Shaping a minibinder for a bacterial DUF5615 domain

The target, a bacterial DUF5615 domain-containing protein: MSIKFLLDENIPYALIDLLESRGFTVMHLKRIGKGGIRNGEVYEFAEKNKMWIITRDADFQNIKKFNTYNVAGIILIKLTLTKTDYLLKSLKRFLDKYNDKLSEKRLIIVEDYVVRVY

The starting minibinder, 94 residues long: NNYTSKEMMDLFMKLYNEEEEKEKGKKVVGGSVMIDPMHKALIRAIEERGATPDQIKKLLAMVEKEFGGEMSEEDKELFEEMKEDVMDAAKDAQ

Backbone model:
Amino acid sequence: MSIKFLLDENIPYALIDLLESRGFTVMHLKRIGKGGIRNGEVYEFAEKNKMWIITRDADFQNIKKFNTYNVAGIILIKLTLTKTDYLLKSLKRFLDKYNDKLSEKRLIIVEDYVVRVY
Amino acid sequence: NNYTSKEMMDLFMKLYNEEEEKEKGKKVVGGSVMIDPMHKALIRAIEERGATPDQIKKLLAMVEKEFGGEMSEEDKELFEEMKEDVMDAAKDAQ
Repeated sequence: MSIKFLLDENIPYALIDLLESRGFTVMHLKRIGKGGIRNGEVYEFAEKNKMWIITRDADFQNIKKFNTYNVAGIILIKLTLTKTDYLLKSLKRFLDKYNDKLSEKRLIIVEDYVVRVY
Repeated sequence: NNYTSKEMMDLFMKLYNEEEEKEKGKKVVGGSVMIDPMHKALIRAIEERGATPDQIKKLLAMVEKEFGGEMSEEDKELFEEMKEDVMDAAKDAQ
């Protein structure tokens, strides 16, 4: 029942600590030696391992690709500020209020002060 | 960056209306549809138009006065968080 996260290479390592502190299993592409792989390969890896992809790459907003791969879900981060502390604060708020949105396959967009679902 | 407080509020209202318009018709499942475009407008004033920390501090007071009566409890909570984030961003841009 543990939700598994796959962090894209440009996601700060500090998010690993936050997610693990919440009881989640976390992998980071860069830490496992898969930095720079193509987006299709990220989809394939997440599909095989039934993971939620966390990314800043807007290419993952592609609903056709999202529907093609049987990943656990996608969290697309669209924050206006790039500082790690700001990202952690925003994701902590998301996890505190919207954890129930992780129970089904969803494409979730986390913005500064709103959350959207496709 | 020689803008008066009135000119900064006029700029903010223009940017706020632009950001609010971009959000029309999108499905939102949570958060604040008031605070989110407000934050975006303030960051644009800092990063694109060169607003200083002093200008932003005065602007935040004017924005709070203008919008405060329309804020829900959640909006007020998020507004206070947004003020901290915006002031930090303004100082970092110096």

The site on the target spans a strand around Val115, a loop carrying Asp112 and Tyr113, another carrying Thr80, Leu81 and Lys83, and a lysine-rich helical face from Tyr86 to Lys101. The binder lays a loop along the strand and sets its second and fourth helices around the target's Tyr113.

All structures and effects here come from a prediction model rather than measurement, and real binding may differ. Each design alters the parent sequence, meaning the best binder so far, and swaps carry forward only when their design becomes the new parent.

1. Would a design with tyrosine in place of Ser32 and Glu74, lysine in place of His39 and leucine in place of Asp85 be preferred over the parent sequence? No, the parent is predicted to bind far better. The variant has no reliable placement, so its contacts are unknown. Leucine cannot reproduce Asp85's salt bridge to target Lys89 or its hydrogen bond to target Tyr113, but any of the swaps could be responsible.

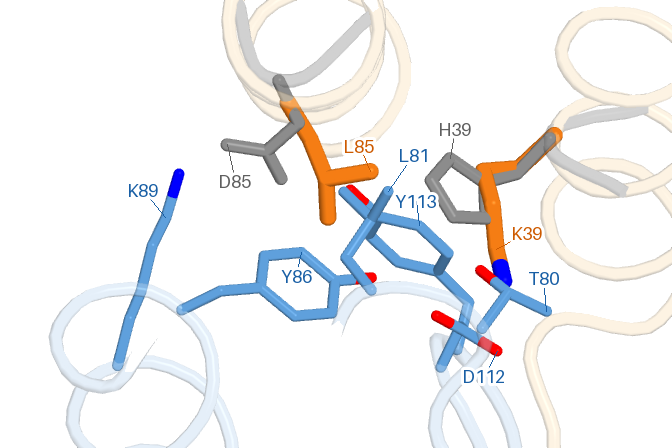
Leucine in place of Asp85 and lysine in place of His39, laid onto the parent's pose near target Tyr86, Lys89 and Tyr113, with old side chains gray, new ones orange and target residues blue. Only one of the repeated predictions is pictured each time, with dashes for its possible hydrogen bonds; some don't hold up in repeat predictions, and the text doesn't count them.

2. Would glycine in place of Val33, glutamate in place of Asp36, methionine in place of Lys40 and lysine in place of Glu74 strengthen the binder's grip? No, the predicted grip is far weaker, and the model again cannot settle on a pose. The swaps remove the charges that paired Lys40 with target Glu111 and Asp112, and Glu74 with target Lys97, which may contribute.

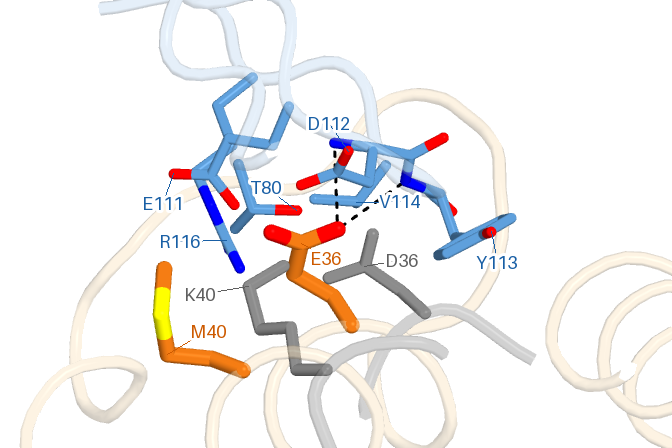
Glutamate in place of Asp36 and methionine in place of Lys40, near target Glu111, Asp112 and Tyr113.

3. Are leucine in place of Val28 and isoleucine in place of Ala89 expected to enhance or reduce affinity? Neither, so the parent stays. In the binder's loop, Leu28 still rests against target Val114 but leaves Arg116. In its fourth helix, Ile89 meets target Leu81 just as alanine did. The extra bulk finds no new partner.

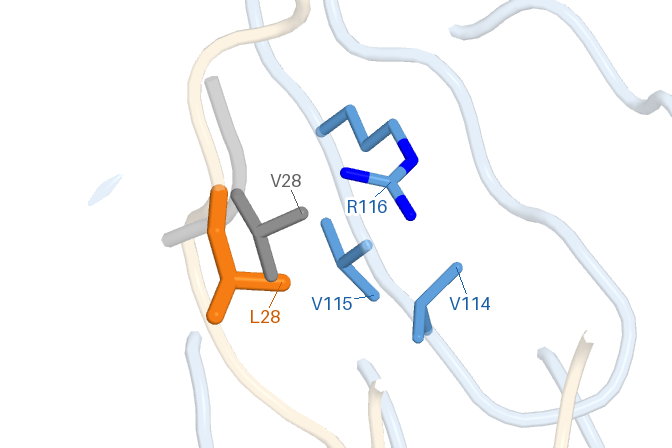
Leucine in place of Val28, beside target Val114 and Arg116.

4. What does glutamate in place of Val29 do to binding? It strengthens predicted binding, and this design becomes the parent sequence. Valine lay against target Val115, Arg116 and Val117. Glutamate keeps the backbone hydrogen bond to Val115 and the contact with Val117, while reaching the target's Lys101 to form a salt bridge. That charge pair probably helps anchor the loop along the strand.

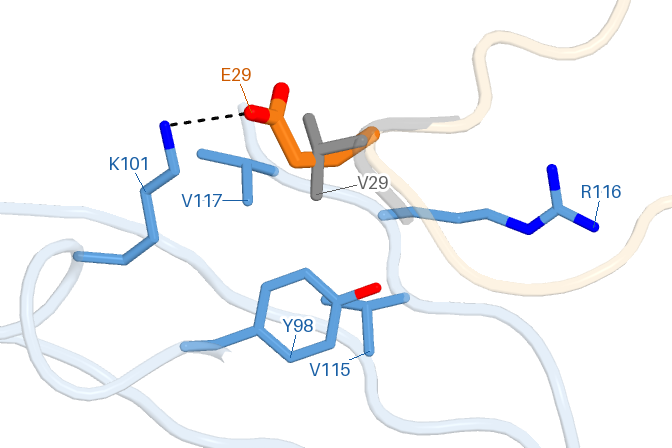
Glutamate in place of Val29, with target Lys101, Val115 and Val117.

5. Would a design with glutamate in place of Lys26 and tyrosine in place of Gly30 be favored over the parent sequence? Yes, it is predicted to bind better, and both swaps carry forward. Glu26 lies against target Arg116, a more natural neighbor for an acid than for lysine, and hydrogen-bonds to target Tyr118. Tyr30 preserves glycine's backbone bond to target Val115 and adds packing against Lys97 and Tyr98. Either swap could supply the gain.

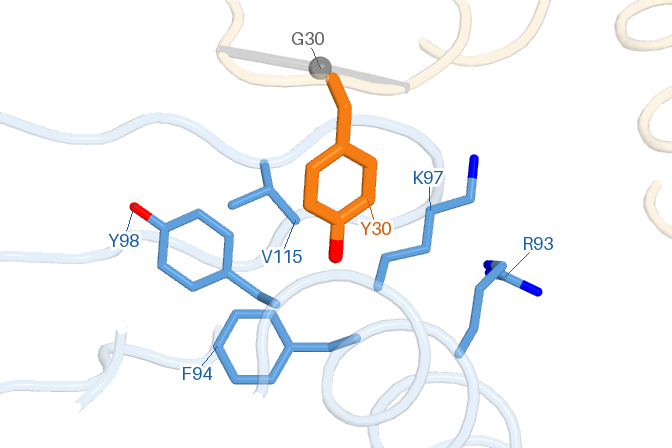
Tyrosine in place of Gly30, near target Lys97, Tyr98 and Val115.

6. Would leucine in place of Val33 and phenylalanine in place of His39 tighten the grip? Yes, predicted binding strengthens, making this the new parent. Position 33 only grazes target Val114 either way. In the second helix, Phe39 gives up histidine's hydrogen bonds to target Thr80, Tyr86 and Asp112, but nestles among Leu81, Tyr86, Asp112 and Tyr113. A nonpolar ring plausibly suits this largely hydrophobic patch, though the swaps are not tested separately.

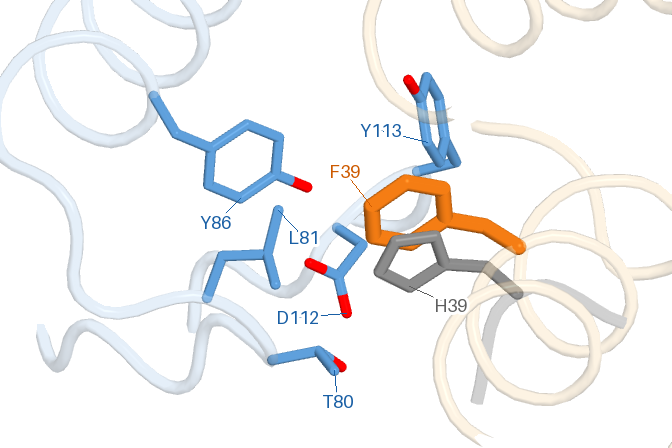
Phenylalanine in place of His39, among target Leu81, Tyr86, Asp112 and Tyr113.

7. Should we expect higher or lower affinity from isoleucine in place of Val28, tryptophan in place of Tyr30, tyrosine in place of Ile43 and methionine in place of Ala89? Neither; the prediction holds about level. Ile28 and Tyr43 keep their predecessors' partners, Met89 leans more on target Leu81, and Trp30 trades target Tyr98 for Arg93. Enlarging these side chains seems mostly to rearrange existing packing.

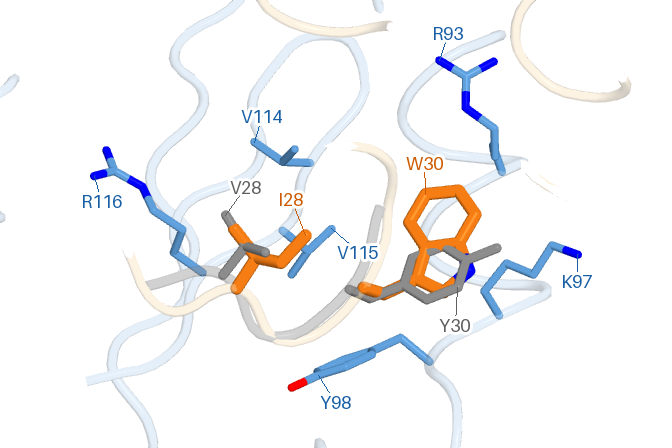
Tryptophan in place of Tyr30 and isoleucine in place of Val28, near target Arg93, Lys97, Val114 and Arg116.

8. How do methionine in place of Gly31 and tyrosine in place of Met82 affect binding? They greatly weaken it in the model. Met31 presses against target Tyr98, Tyr113 and Val115, where glycine made little contact, and Tyr82 stays on target Tyr113. Meanwhile, the binder's Glu26 and Val28 lose packing against the strand. Added bulk may displace the loop, although either swap could be the cause.

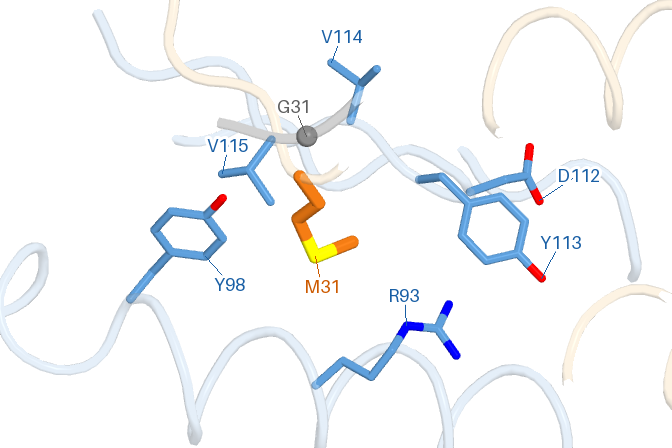
Methionine in place of Gly31, beside target Tyr98, Tyr113 and Val115.

9. Would the design with leucine in place of Glu29 be preferred to the parent sequence? No, the parent is expected to bind better. Leucine loses both the salt bridge to target Lys101 and the backbone bond to Val115, settling against Val114 and Arg116 instead. The binder's Val28 now bonds to the backbone of target Val117, suggesting that the loop slips without its charged anchor.

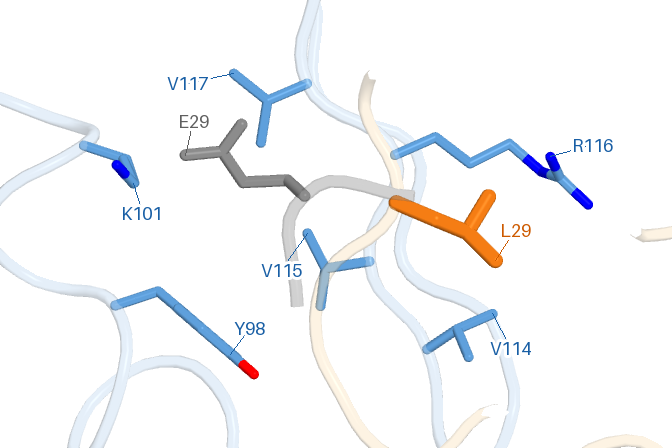
Leucine in place of Glu29, near target Lys101, Val114 and Arg116.

10. Would threonine in place of Ser32, methionine in place of Leu78, and leucine in place of Phe39 and Glu81 strengthen the binder's hold? No, the modelled hold is much weaker. Thr32 keeps the backbone bond to target Tyr113, and Met78 gains packing there. However, Leu39 loses the ring's contacts with target Leu81 and Tyr86, and the binder's Leu81 cannot form glutamate's salt bridge to target Arg93. Both losses may matter.

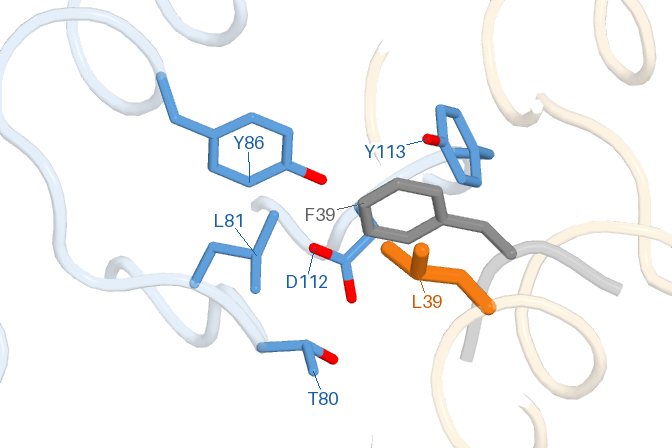
Leucine in place of Phe39, with target Thr80, Leu81, Tyr86 and Tyr113.

11. Is glutamate in place of Asp88 expected to enhance or reduce affinity? It is expected to do neither, and is not kept. Aspartate, in the fourth helix, has no stable partner on the target. The longer glutamate only brushes target Lys83, apparently too lightly to matter.

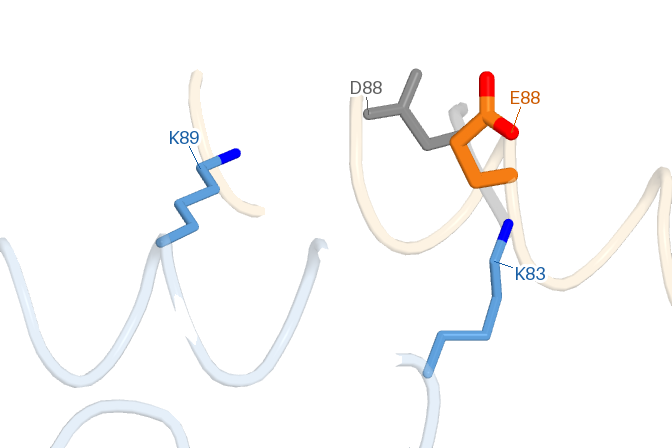
Glutamate in place of Asp88, near target Lys83 and Lys89.

12. What do arginine in place of Lys40 and glutamine in place of Asp92 do to binding? They are predicted to weaken it. Although still positive, Arg40 loses lysine's salt bridges to target Glu111 and Asp112 and just skims the surface. Gln92 touches target Lys83 but lacks the charge that paired with it. Losing charge pairs at both places is a plausible explanation.

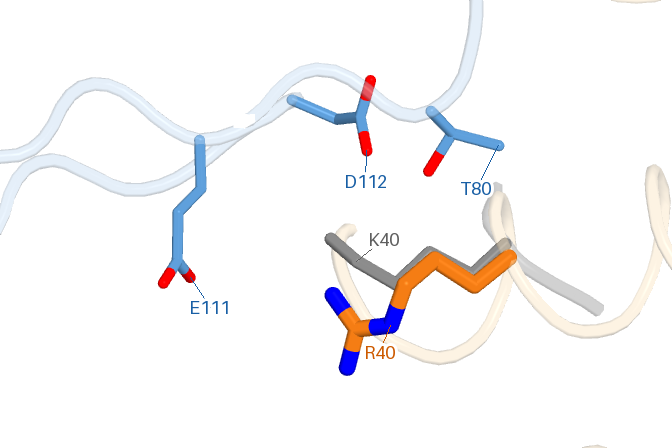
Arginine in place of Lys40, near target Thr80, Glu111 and Asp112.

13. Would a design with methionine in place of Glu26, glutamine in place of Glu29, and tyrosine in place of Val28 and Asp36 beat the parent sequence? No, the parent binds better in the prediction. Tyr28 keeps valine's partners, while Tyr36 hydrogen-bonds to target Glu111 but leaves Tyr113. Met26 and Gln29 forfeit salt bridges to target Arg116 and Lys101. Gln29 retains its backbone bond, hinting that the charge itself matters, though other swaps cloud the comparison.

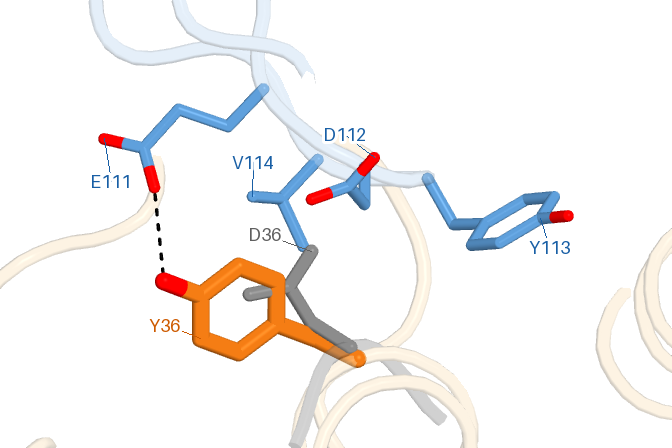
Tyrosine in place of Asp36, beside target Glu111, Asp112 and Val114.

14. Would aspartate in place of Tyr30 and methionine in place of Phe39 improve the grip? No, they are predicted to loosen it greatly. Asp30 gains a salt bridge to target Lys97 and a hydrogen bond to Tyr98, which look helpful. But Met39 loses contact with target Tyr86, and the binder's Glu26 loses its bridge to target Arg116. The missing ring at 39 is a suspect, though aspartate cannot be cleared.

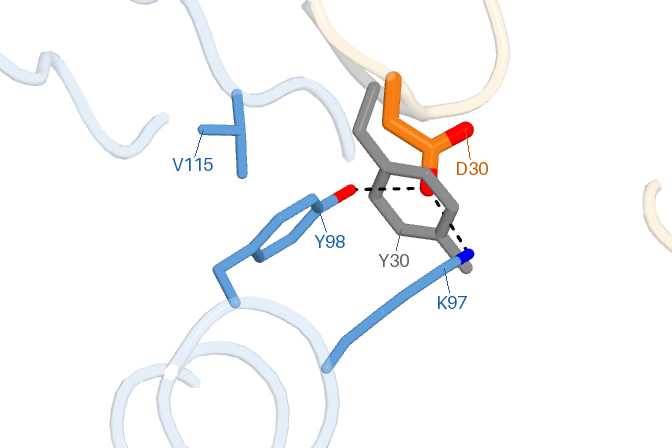
Aspartate in place of Tyr30, with target Lys97, Tyr98 and Val115.

15. Are valine in place of Glu29 and leucine in place of Met82 likely to raise or lower affinity? They are expected to lower it sharply. Leu82 still lies against target Tyr113 and adds a hydrogen bond to it. Val29 touches only target Val114, having lost the Lys101 bridge and the Val115 backbone bond. This echoes the leucine result at 29, although the swap at 82 may contribute.

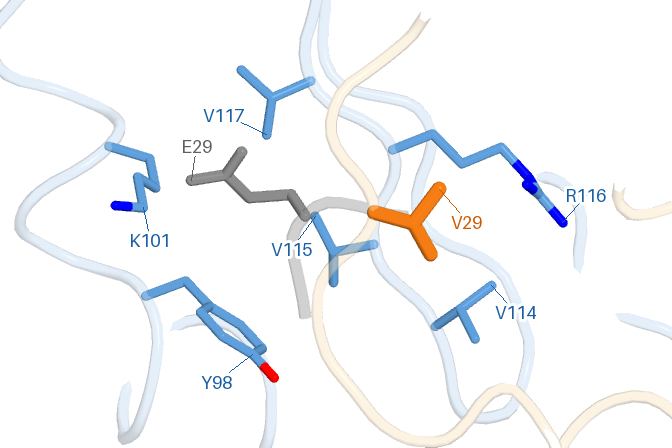
Valine in place of Glu29, near target Lys101, Val114 and Val115.

16. What does tyrosine in place of both Val28 and Phe39 do to binding? Nothing notable; predicted binding holds steady. Tyr28 keeps target Val114 but leaves Arg116. Tyr39 gives up target Leu81, yet still packs against Tyr86, Asp112 and Tyr113 and adds a hydrogen bond to Tyr86. This fits the idea that position 39 favors a six-membered aromatic ring.

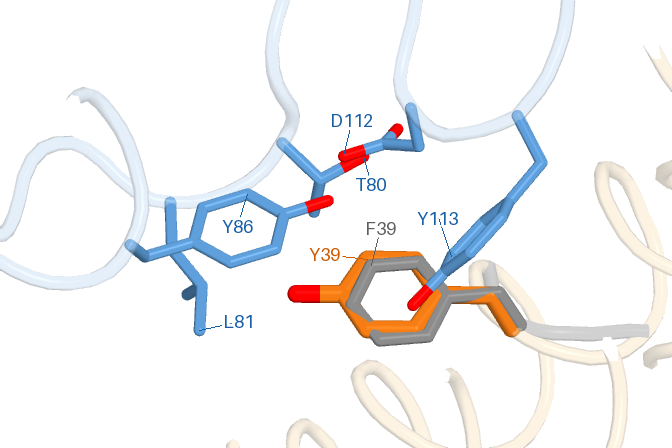
Tyrosine in place of Phe39, among target Tyr86, Asp112 and Tyr113.

17. Would a design with lysine in place of Glu23 and Glu81 be preferred over the parent sequence? No, neither is predicted to bind better. In the first helix, Lys23 turns a repulsion with target Glu111 into a salt bridge, but sits near the positive Arg116. In the fourth, Lys81 loses the bridge to target Arg93. The gains and losses may cancel.

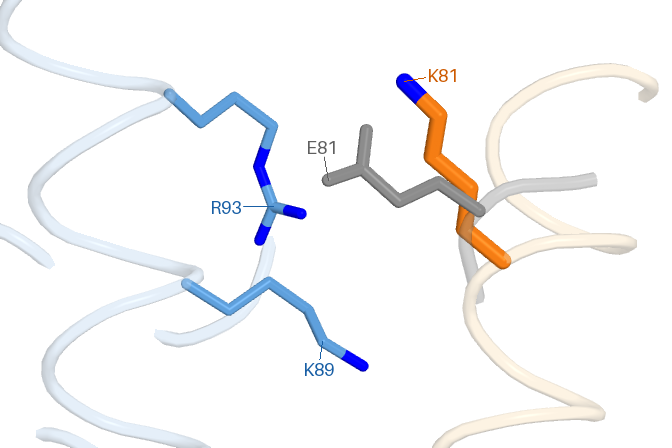
Lysine in place of Glu81, near target Lys89 and Arg93.

18. Would valine in place of Glu26 and Ile35, tryptophan in place of Tyr30 and arginine in place of Lys40 strengthen the grip? No, predicted binding stays roughly where it was. Val26 touches target Arg116 without a salt bridge, Val35 remains on Tyr113, and Trp30 reaches Arg93 and Val115. Arg40 again loses its bridges to target Glu111 and Asp112. Those bridges therefore look dispensable here, which casts more suspicion on glutamine at 92 in design 12.

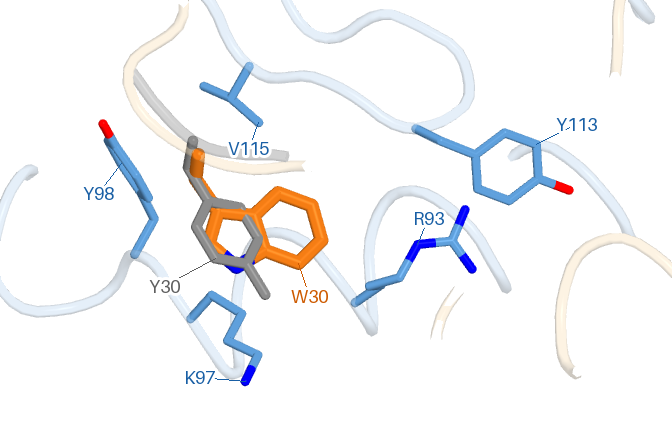
Tryptophan in place of Tyr30, near target Arg93, Lys97 and Val115.

19. Are glycine in place of Tyr30, lysine in place of Asp36, and glutamate in place of Asp85 and Asp88 expected to enhance or reduce affinity? They are expected to enhance it, and all carry forward. Asp36 sat beside the like-charged target Glu111 and Asp112; Lys36 forms a salt bridge with Glu111, while the binder's Lys40 turns to target Thr80. Glu85 gives up a hydrogen bond to target Tyr113, but it and Glu88 each bridge target Lys83 and Lys89. Gly30 sheds the ring's packing and keeps its backbone bond. Better charge matching probably explains the gain, but no swap earns sole credit, and glutamate at 88 made no clear difference alone.

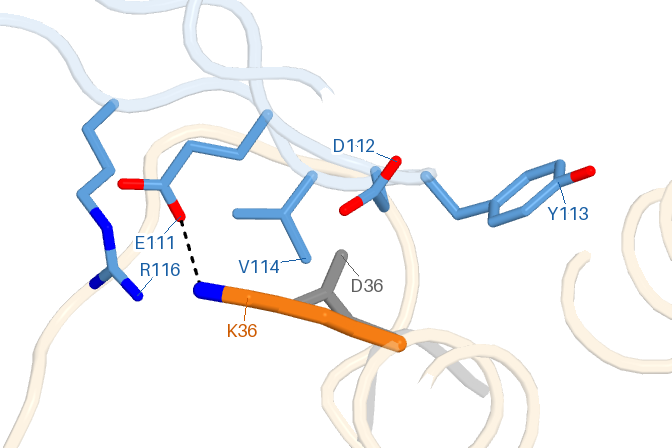
Lysine in place of Asp36, beside target Glu111, Asp112 and Val114.

Design 19 is the best overall, with a confidently modelled interface and far better predicted binding than the start. Its sequence: NNYTSKEMMDLFMKLYNEEEEKEKGEKVEGGSLMIKPMFKALIRAIEERGATPDQIKKLLAMVEKEFGGEMSEEDKELFEEMKEEVMEAAKDAQ

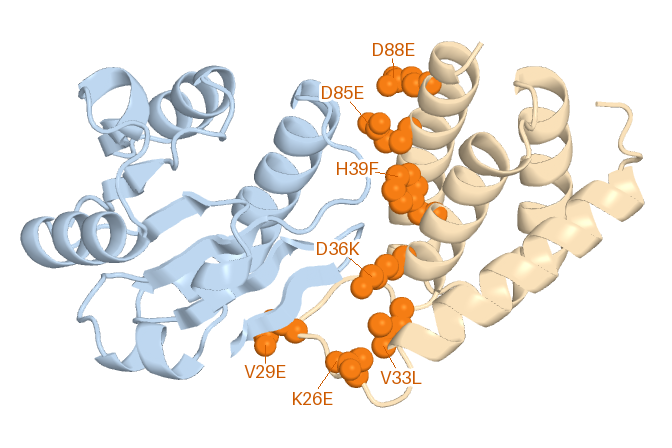
The final complex, with the target pale blue, the binder pale orange and side chains that differ from the start as orange spheres.

What does this target want from a binder? The predictions favor a loop whose backbone pairs with target Val115 and Tyr113 through binder positions 29, 30 and 32. Glutamate at 29, facing target Lys101, is the best-supported side chain. Position 30 can be glycine or aromatic, 28 tolerates several hydrophobic residues, and 31 is safest as glycine.

In the second helix, they favor phenylalanine or tyrosine at 39, against target Tyr86 and Tyr113, with the binder's Ile35 and Met82 also covering Tyr113. Around this core, the preferred design matches charges: Lys36 faces target Glu111, Glu26 faces Arg116, and acids at binder positions 74, 81, 85, 88 and 92 meet the target's Lys97, Arg93, Lys89 and Lys83.

The predictions argue against an uncharged residue at 29 and, less directly, against a nonaromatic one at 39, bulk at 31, or removing several charge pairs together. Simply enlarging side chains at 28, 43 and 89 brings no predicted gain.